The starting design is an 80-residue minibinder that lays its last strand alongside a strand of the target, a CesT family type III secretion system chaperone from Enterobacterales. All structures and binding effects here are computed, not measured, and may be mistaken.

Target: MTNEELLLLFGEYVGIRHLRFDISRSCQLQIGSDFLVMINEISEERLLLNAVVGKITPQGAEQSALTILSMNMLFAHVEGPYVTFDPHQNILMLSRPLETIGLDAMAMEESIRYLLQNVEHIRGALEEKEVALKIDIS

Starting design: MSFKQKLSELLAQLYKKGVLKSIEIPEEEVDLDDARAAIREFAKEKGLPASNYGFSVKPSPSKPGYRIVDIYKKRKYKAQ

Structure prediction before any mutation:
């Protein structure tokens, strides 16, 4: 099964008809009211899942850097996602590769749910440290 | 600990920290009505719609005769 076919079946599973990659081999999803996920094709057998954690000021990014690095260390031990920061957009992202060989629509949705749970965890941890995030989905 | 009680603990963990955990349980102990009841009771206690939560039951890859049971938050997907 190709990544294109997997994306189509995944779309049907979650209630989206004709879900497909755009010309850049990307697919963008809004999930609930406060999650944005980009799905990028890395290879014929691998996707990259990218979720927006939120916009953060450079000062907030500096304030939270060690907390984020510590989370990445823990994630690395369990083959979890990893946190990145885009300094041009001031956006924190949470990313995770997804191997597509033998993957079905249900397993793909499970992987996205896992990613979103970790977005919630990170948002909560930053809120607890009074680091402001702007969750700009609309 | 009963199946329903185990699911109630999973719901509490999911609500509190967003931590996803599953349980492995003998297939004969799985009761779908108990799973639905656990979700309804938890949602009522928290003042949330029960439709915000789902569960899945799938064969255990490592233990024959066991099921992996999981509880998760439901969300609506839209293409952008």
């Amino acid at each position: 099964m190709t990544n294109e076919e997997l994306l189509l079946l995944f779309g049907e599973y979650v209630g989206i008809r004709h879900l497909r990659f755009d010309i850049s081999r990307s697919c963008q999803l809004q999930i609930g009211s406060d999650f944005l996920v980009m799905i990028n094709e890395i290879s014929e057998e691998r996707l990259l899942l990218n979720a927006v954690v939120g916009k953060i000021t450079p000062q907030g990014a500096e304030q939270s850097a060690l907390t984020i690095l510590s989370m990445n260390m823990l994630f690395a031990h369990v083959e979890g996602p990893y946190v990145t920061f885009d300094p041009h957009q001031n956006i924190l992202m949470l990313s995770r590769p997804l191997e597509t060989i033998g993957l079905d629509a249900m397993a793909m949705e499970e992987s996205i749910r896992y990613l979103l749970q970790n977005v919630e965890h990170i948002r909560g941890a930053l809120e607890e440290k009074e680091v402001a995030l702007k969750i700009d989905i609309s | 600990m009963s199946f329903k009680q185990k699911l109630s603990e999973l719901l509490a963990q999911l609500y509190k920290k967003g931590v996803l955990k599953s349980i492995e349980i003998p297939e004969e102990e799985v009761d779908l009505d108990d799973a639905r009841a656990a979700i309804r009771e938890f949602a009522k206690e928290k003042g949330l719609p029960a439709s915000n939560y789902g569960f899945s039951v799938k064969p255990s890859p490592s233990k024959p005769g066991y099921r992996i049971v999981d509880i998760y938050k439901k969300r609506k997907y839209k293409a952008q």

The binder's Lys76, Lys78 and Gln80 make backbone hydrogen bonds with the target's Gly32, Gln30 and Gln28, while its Tyr77 rests in a hydrophobic patch. Its Leu20, Lys58, Tyr72 and Arg75 reach a target helix. Each design below modifies the incumbent, the best design so far.

## Design 1

What does V19D+L20I do? Binder loop residue Val19 has no steady contact, and Leu20, on the first strand, lies against the target's Gln117.

Predicted affinity is lower, and no reliable pose emerges. An aspartate near the target's Glu120 may be unwelcome, but the changes cannot be separated.

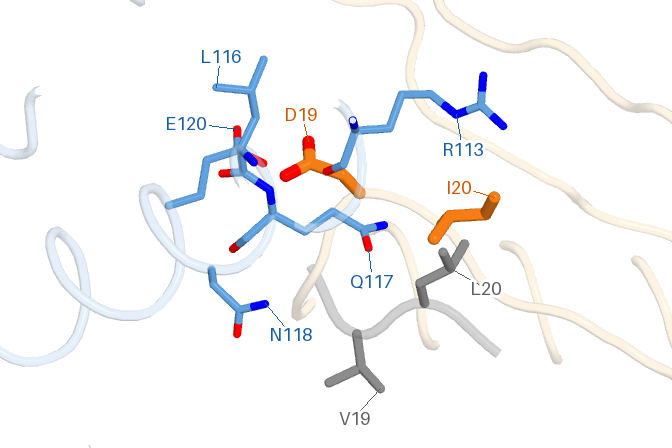
V19D+L20I overlaid on the earlier pose near target Gln117 and Glu120, with old side chains gray, new ones orange and target residues blue. Each close-up shows one of several predicted models, with close polar atoms joined by dashes; the description keeps to bonds found in a majority of the models.

## Design 2

How does R75L+Y77E fare? Loop residue Arg75 touches the target's Ile31 and Phe35 and pairs with its Glu120. Tyr77, on the last strand, contacts target Phe10, Val14, Ile16, Leu29, Ile31 and Ile112.

Predicted affinity is much lower, with the binder's position uncertain. Trading a ring for a charge in such oily surroundings is probably costly.

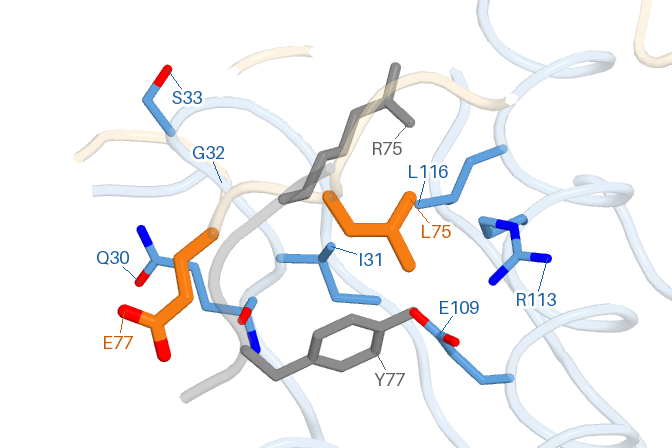
R75L+Y77E overlaid on the earlier pose near target Ile31 and Arg113.

## Design 3

Does L10Y matter? Leu10 sits in the binder's first helix, off the interface.

Predicted affinity is essentially unchanged. The tyrosine does not engage the target either.

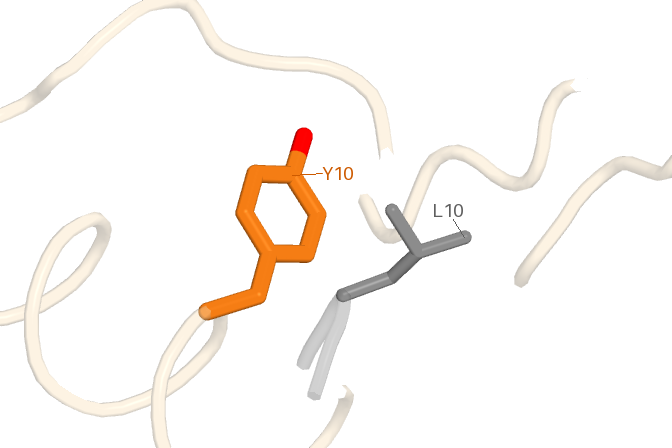
L10Y, with no target residue close enough to draw.

## Design 4

What follows from K76R+Y77Q? Loop residue Lys76 bonds through its backbone to target Gly32, and Tyr77 occupies the hydrophobic patch.

Predicted affinity is lower, and the pose is unresolved. Arginine retains the charge and backbone groups, so suspicion falls on polar glutamine replacing the ring.

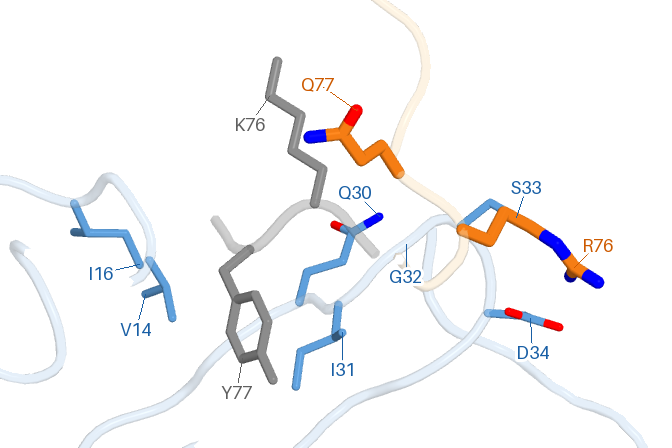
K76R+Y77Q overlaid on the earlier pose near target Ile16, Ile31 and Gly32.

## Design 5

What about K17E+K73N? Neither Lys17, in a loop, nor Lys73, on the third strand, steadily touches the target.

The result is much lower predicted affinity and no dependable pose. Contacts do not explain this, though added negative charge may suit an acidic target poorly.

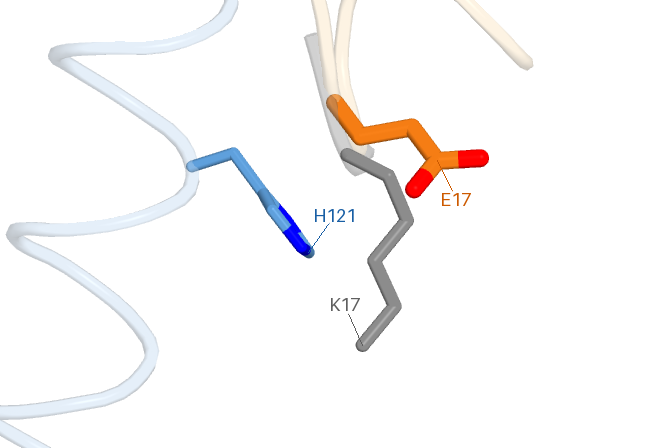
K17E overlaid on the earlier pose near target His121.

## Design 6

Does Q13E make a difference? Gln13, in the binder's first helix, has no lasting contact.

Predicted affinity holds level. The glutamate also stays clear of the target, so added negative charge is not always penalized.

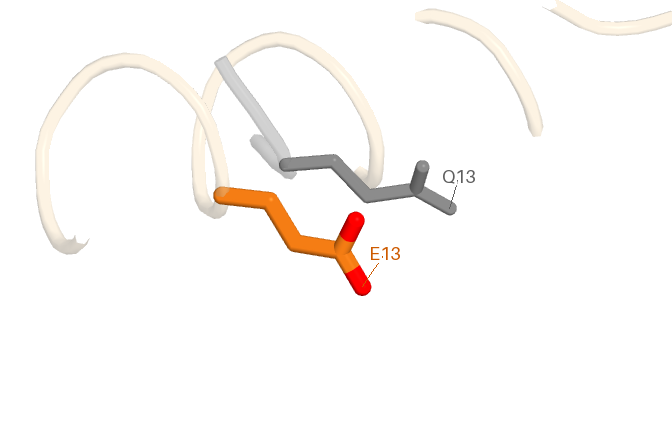
Q13E, with no target residue within drawing range.

## Design 7

Where does L20S+K73E lead? Leu20 leans on target Gln117, while Lys73 has no partner.

Predicted affinity stays about the same. Neither new residue contacts the target, suggesting that Leu20 contributes little here. This also points tentatively to positions 19 and 17 as the trouble in designs 1 and 5.

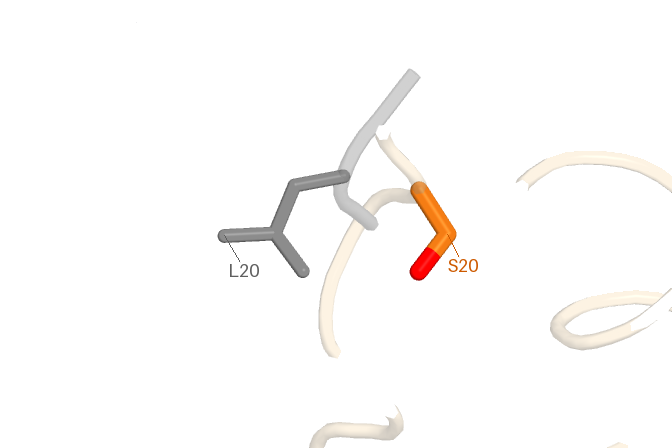
L20S, with the old binder overlaid on the new pose and no target residue nearby.

## Design 8

What happens with K78N? Lys78, on the last strand, forms a backbone hydrogen bond with target Gln30.

There is little change in predicted affinity. Asparagine keeps that bond, which needs no particular side chain, and binder Tyr77 adds a hydrogen bond to target Glu109.

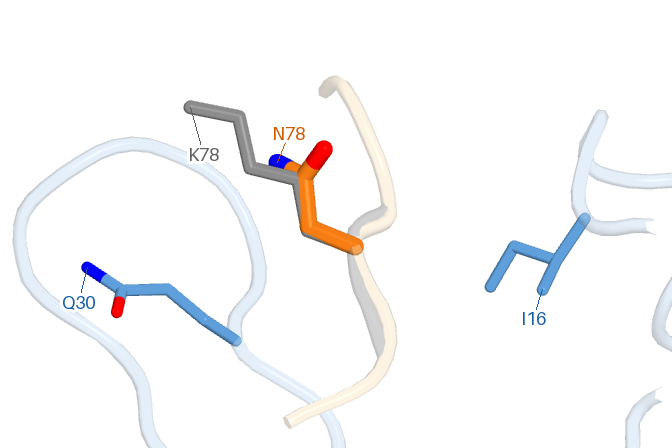
K78N beside target Ile16 and Gln30.

## Design 9

How does L20H+Y72V compare? Leu20 meets target Gln117, and Tyr72, on the third strand, lies against target Arg113.

Predicted affinity comes out lower, without a trustworthy pose. Aromatic rings pair well with arginine, so losing one may matter, although histidine could share the blame.

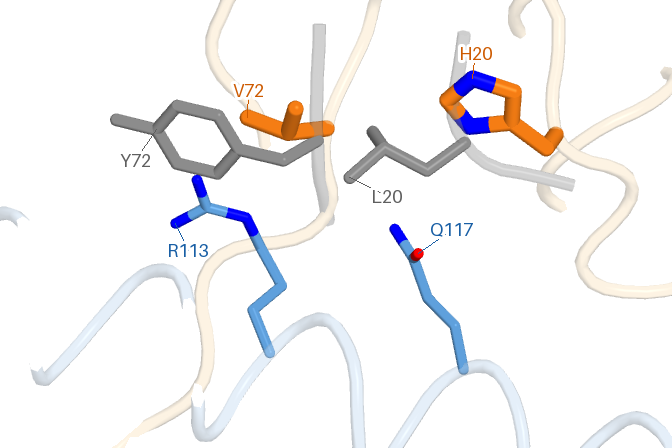
L20H+Y72V near target Arg113 and Gln117.

## Design 10

What comes of L7A+Y15G+Y72W? Helical Leu7 and loop residue Tyr15 are off the interface, while Tyr72 touches target Arg113.

Predicted affinity is higher, making this the incumbent. Trp72 keeps the arginine contact, and Ala7 and Gly15 make none. Binder Val19 now reaches target Phe35 and Leu116 and bonds through its backbone to Glu120, which loses its salt bridge to binder Arg75. Glycine may let the loop settle differently, but no single change can be credited.

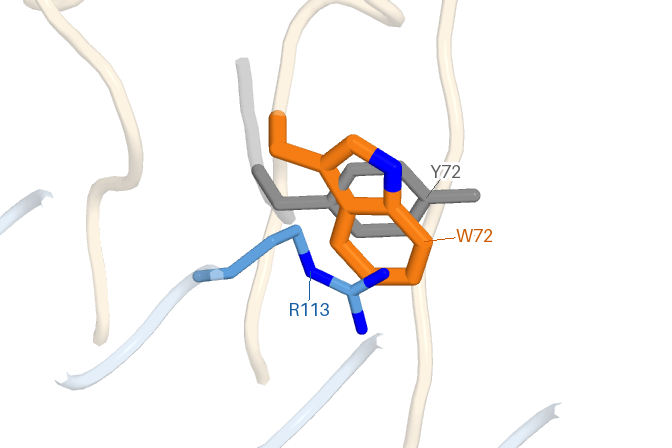
Y72W beside target Arg113.

## Design 11

What is the effect of V19Q+K76Q+Y77M? Val19 now touches target Phe35, Leu116, Gln117 and Glu120, Lys76 bonds to Gly32, and Tyr77 fills the hydrophobic patch.

Predicted affinity is far lower, and the binder has no clear placement. Flexible methionine may be a poor substitute for a ring, and glutamine at 19 may fit its nonpolar neighbours badly.

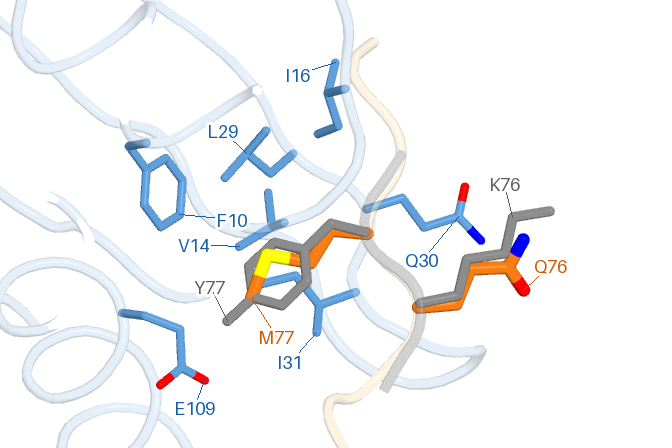
K76Q+Y77M near target Phe10, Val14, Ile16 and Ile31.

## Design 12

What does A79E bring? Ala79, on the last strand, touches target Ile16.

Predicted affinity barely moves. Glu79 contacts the target's Leu19 instead, and binder Lys78 settles against Gln30. The site is probably open enough to accommodate a charge.

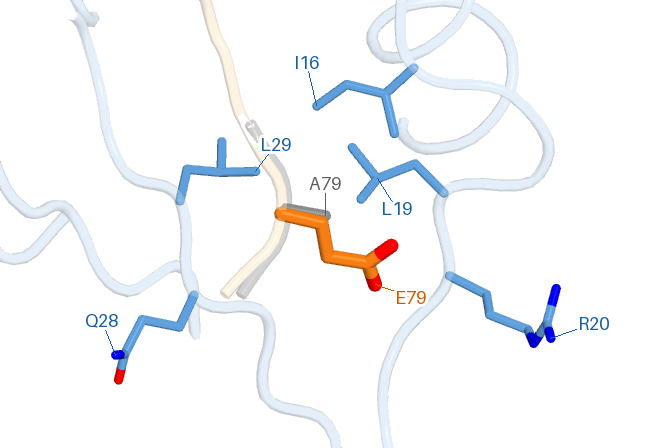
A79E near target Ile16, Leu19 and Arg20.

## Design 13

How does K17R+Y77N turn out? Lys17 only grazes target Glu120, and Tyr77 sits in the hydrophobic patch.

Much lower predicted affinity accompanies an uncertain pose. Since K17R conserves charge, the small, polar asparagine is the likelier cause.

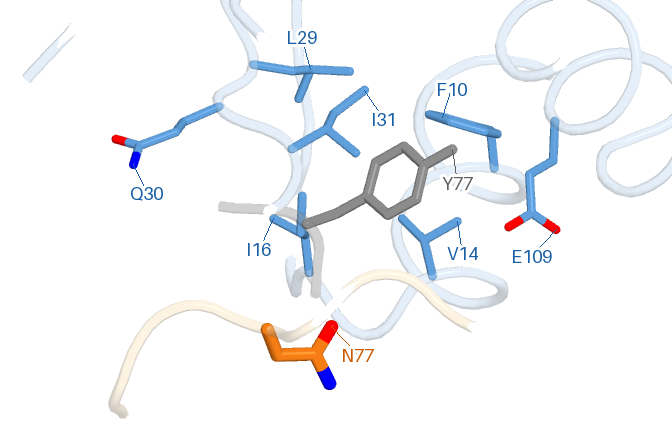
Y77N overlaid on the earlier pose near target Phe10, Val14 and Ile16.

## Design 14

And K76M+Y77A+Q80E? Lys76 bonds to target Gly32, and Tyr77 covers the patch. Terminal Gln80 touches target Gln28 and Leu36 and hydrogen-bonds to Gln28 and Gln30.

Predicted affinity is far lower, with no convincing pose. Alanine would leave the patch largely empty. Every replacement of Tyr77 so far has accompanied a loss, though none was made alone.

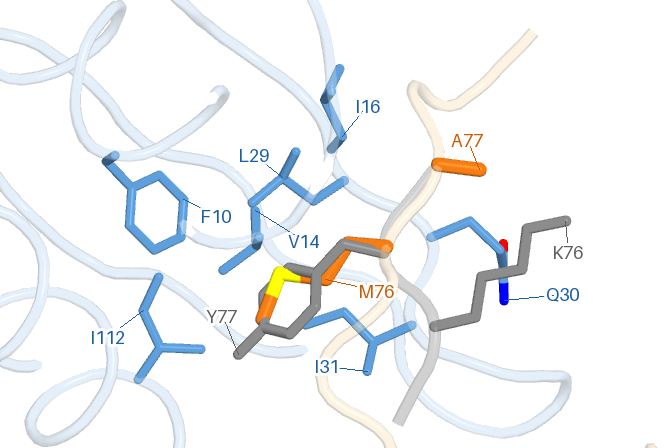
K76M+Y77A near target Phe10, Leu29, Ile31 and Ile112.

## Design 15

What does R75F do? In the incumbent, Arg75 touches only target Ile31.

Predicted affinity is higher, and the change is carried forward. Phe75 spreads over target Ile31, Gly32 and Phe35, while binder Val19 shifts its backbone hydrogen bond from Glu120 to Gln117. A ring plausibly suits this nonpolar surface better than an unpaired charge.

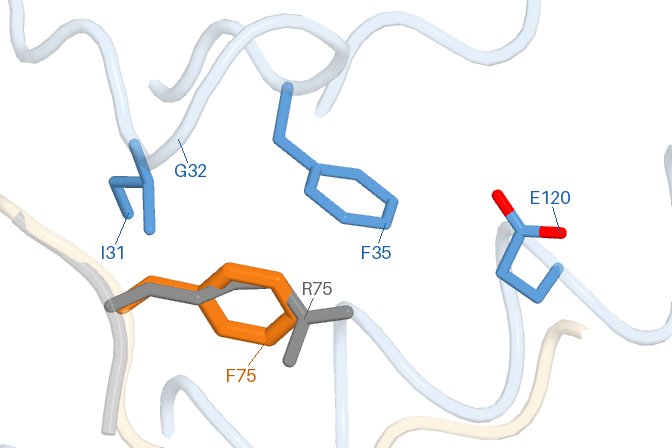
R75F beside target Ile31, Gly32, Phe35 and Glu120.

## Design 16

How does K17A+D70K+F75L fare? Lys17 now forms a salt bridge with target Glu127, third-strand Asp70 lies near the like-charged Glu110, and Phe75 covers Ile31, Gly32 and Phe35.

Predicted affinity is much lower. Lys70 finds no partner, and Leu75 touches only target Ile31 and Arg113. Ala17 touches target Leu116 and makes backbone bonds to Arg113 and Glu120, while binder Val19 loses its hold on Phe35, Leu116 and Gln117. Losing the ring and salt bridge probably outweighs any relief from repulsion.

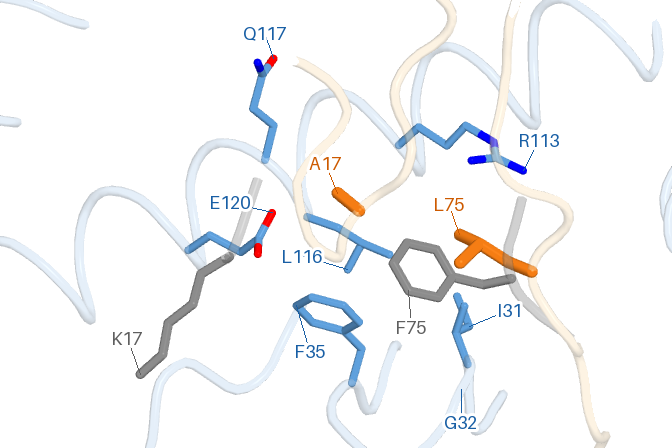
K17A+F75L near target Ile31, Phe35, Arg113 and Glu120.

## Design 17

What does L10Y do in this incumbent? The binder's Leu10 still has no steady target contact.

This time predicted affinity is far lower. Tyr10 stays off the target, yet binder Val19 and Leu20 lose their hold on Gln117. The larger ring may displace that segment from within, an effect that seemingly depends on changes adopted since design 3.

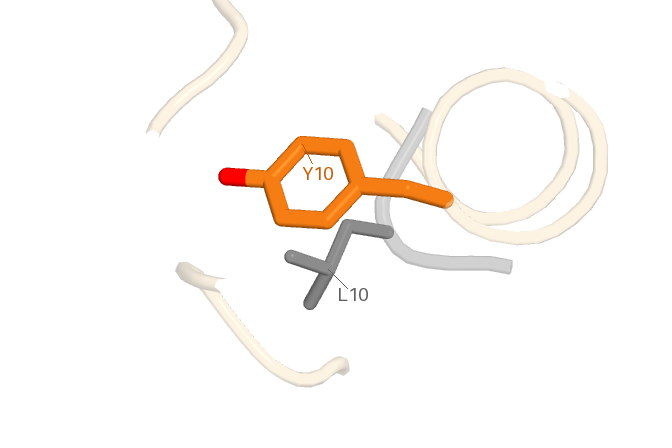
L10Y, with no target residue near enough to show.

## Design 18

What follows from Q5E+W72Y? Gln5, in the first helix, is away from the target, and Trp72 rests on target Arg113.

Higher predicted affinity makes this the new incumbent. Tyr72 keeps the same partner and Glu5 has none, so contacts do not explain the gain. Evidently tryptophan is not needed to sustain design 10's advance.

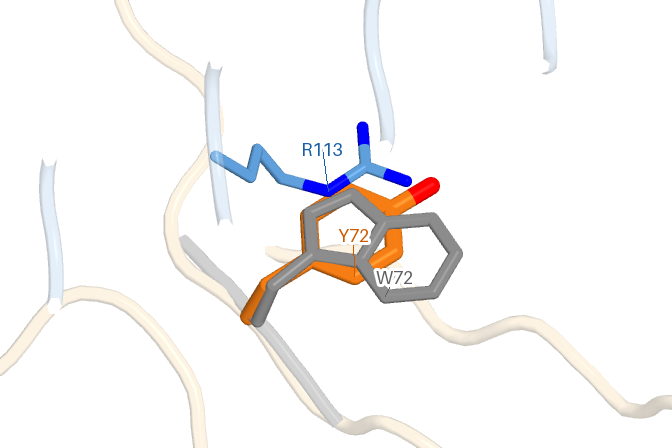
W72Y beside target Arg113.

## Design 19

What comes of L20Y+A79I? Leu20 now touches target Arg113 and Gln117, with a backbone bond to the latter, and Ala79 touches Ile16.

Predicted affinity is higher, and both changes stay. Tyr20 extends to target Tyr114, and Ile79 adds Leu19. Binder Gln80 gains contact with Leu29 and Leu36 but loses its bond to Gln30, while Val19 leaves Phe35 and Tyr77 leaves Ile112. Larger side chains likely cover more surface, though their separate contributions are unknown.

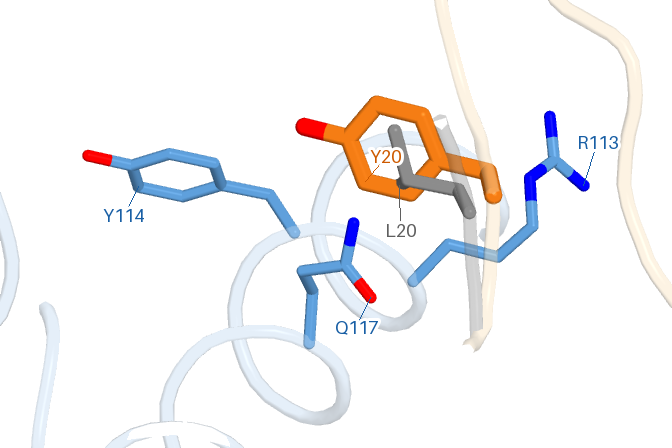
L20Y beside target Arg113, Tyr114 and Gln117.

## What this target wants

Design 19 is the best overall, with a confidently modelled interface and much higher predicted affinity than the start. It carries Q5E+L7A+Y15G+L20Y+R75F+A79I.

Final design: MSFKEKASELLAQLGKKGVYKSIEIPEEEVDLDDARAAIREFAKEKGLPASNYGFSVKPSPSKPGYRIVDIYKKFKYKIQ

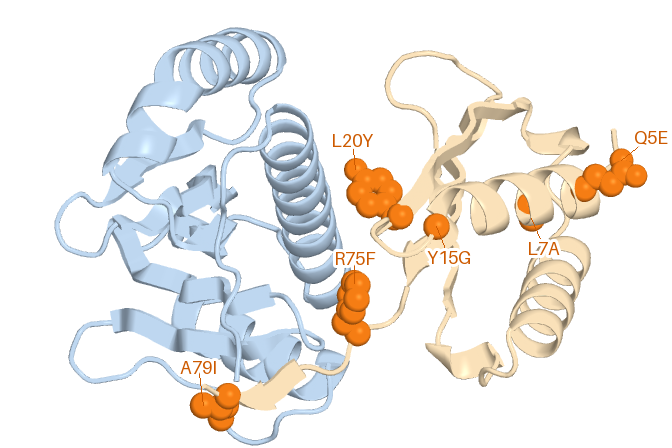
The final complex, with the target pale blue, the binder pale orange and side chains differing from the start as orange spheres.

The predictions favor a binder strand paired with target Gln28, Gln30 and Gly32 through the backbone of positions 80, 78 and 76. Beside it, they favor tyrosine at 77 against target Phe10, Val14, Ile16 and Ile31, and phenylalanine at 75 over Ile31 and Phe35. Isoleucine fits at 79, although that position is tolerant.

Along the target helix, the predictions favor an aromatic residue at 72 against Arg113, valine at 19 by Leu116, and possibly tyrosine at 20 reaching Tyr114. Binder Lys17 and Lys58 complement target Glu127 and Glu110.

They argue against giving up the rings at 72, 75 and 77, placing polar residues at 19, or removing the positive charge at 17, though that evidence comes from combined changes. They also warn against extra bulk at binder position 10 once the nearby loop engages the target.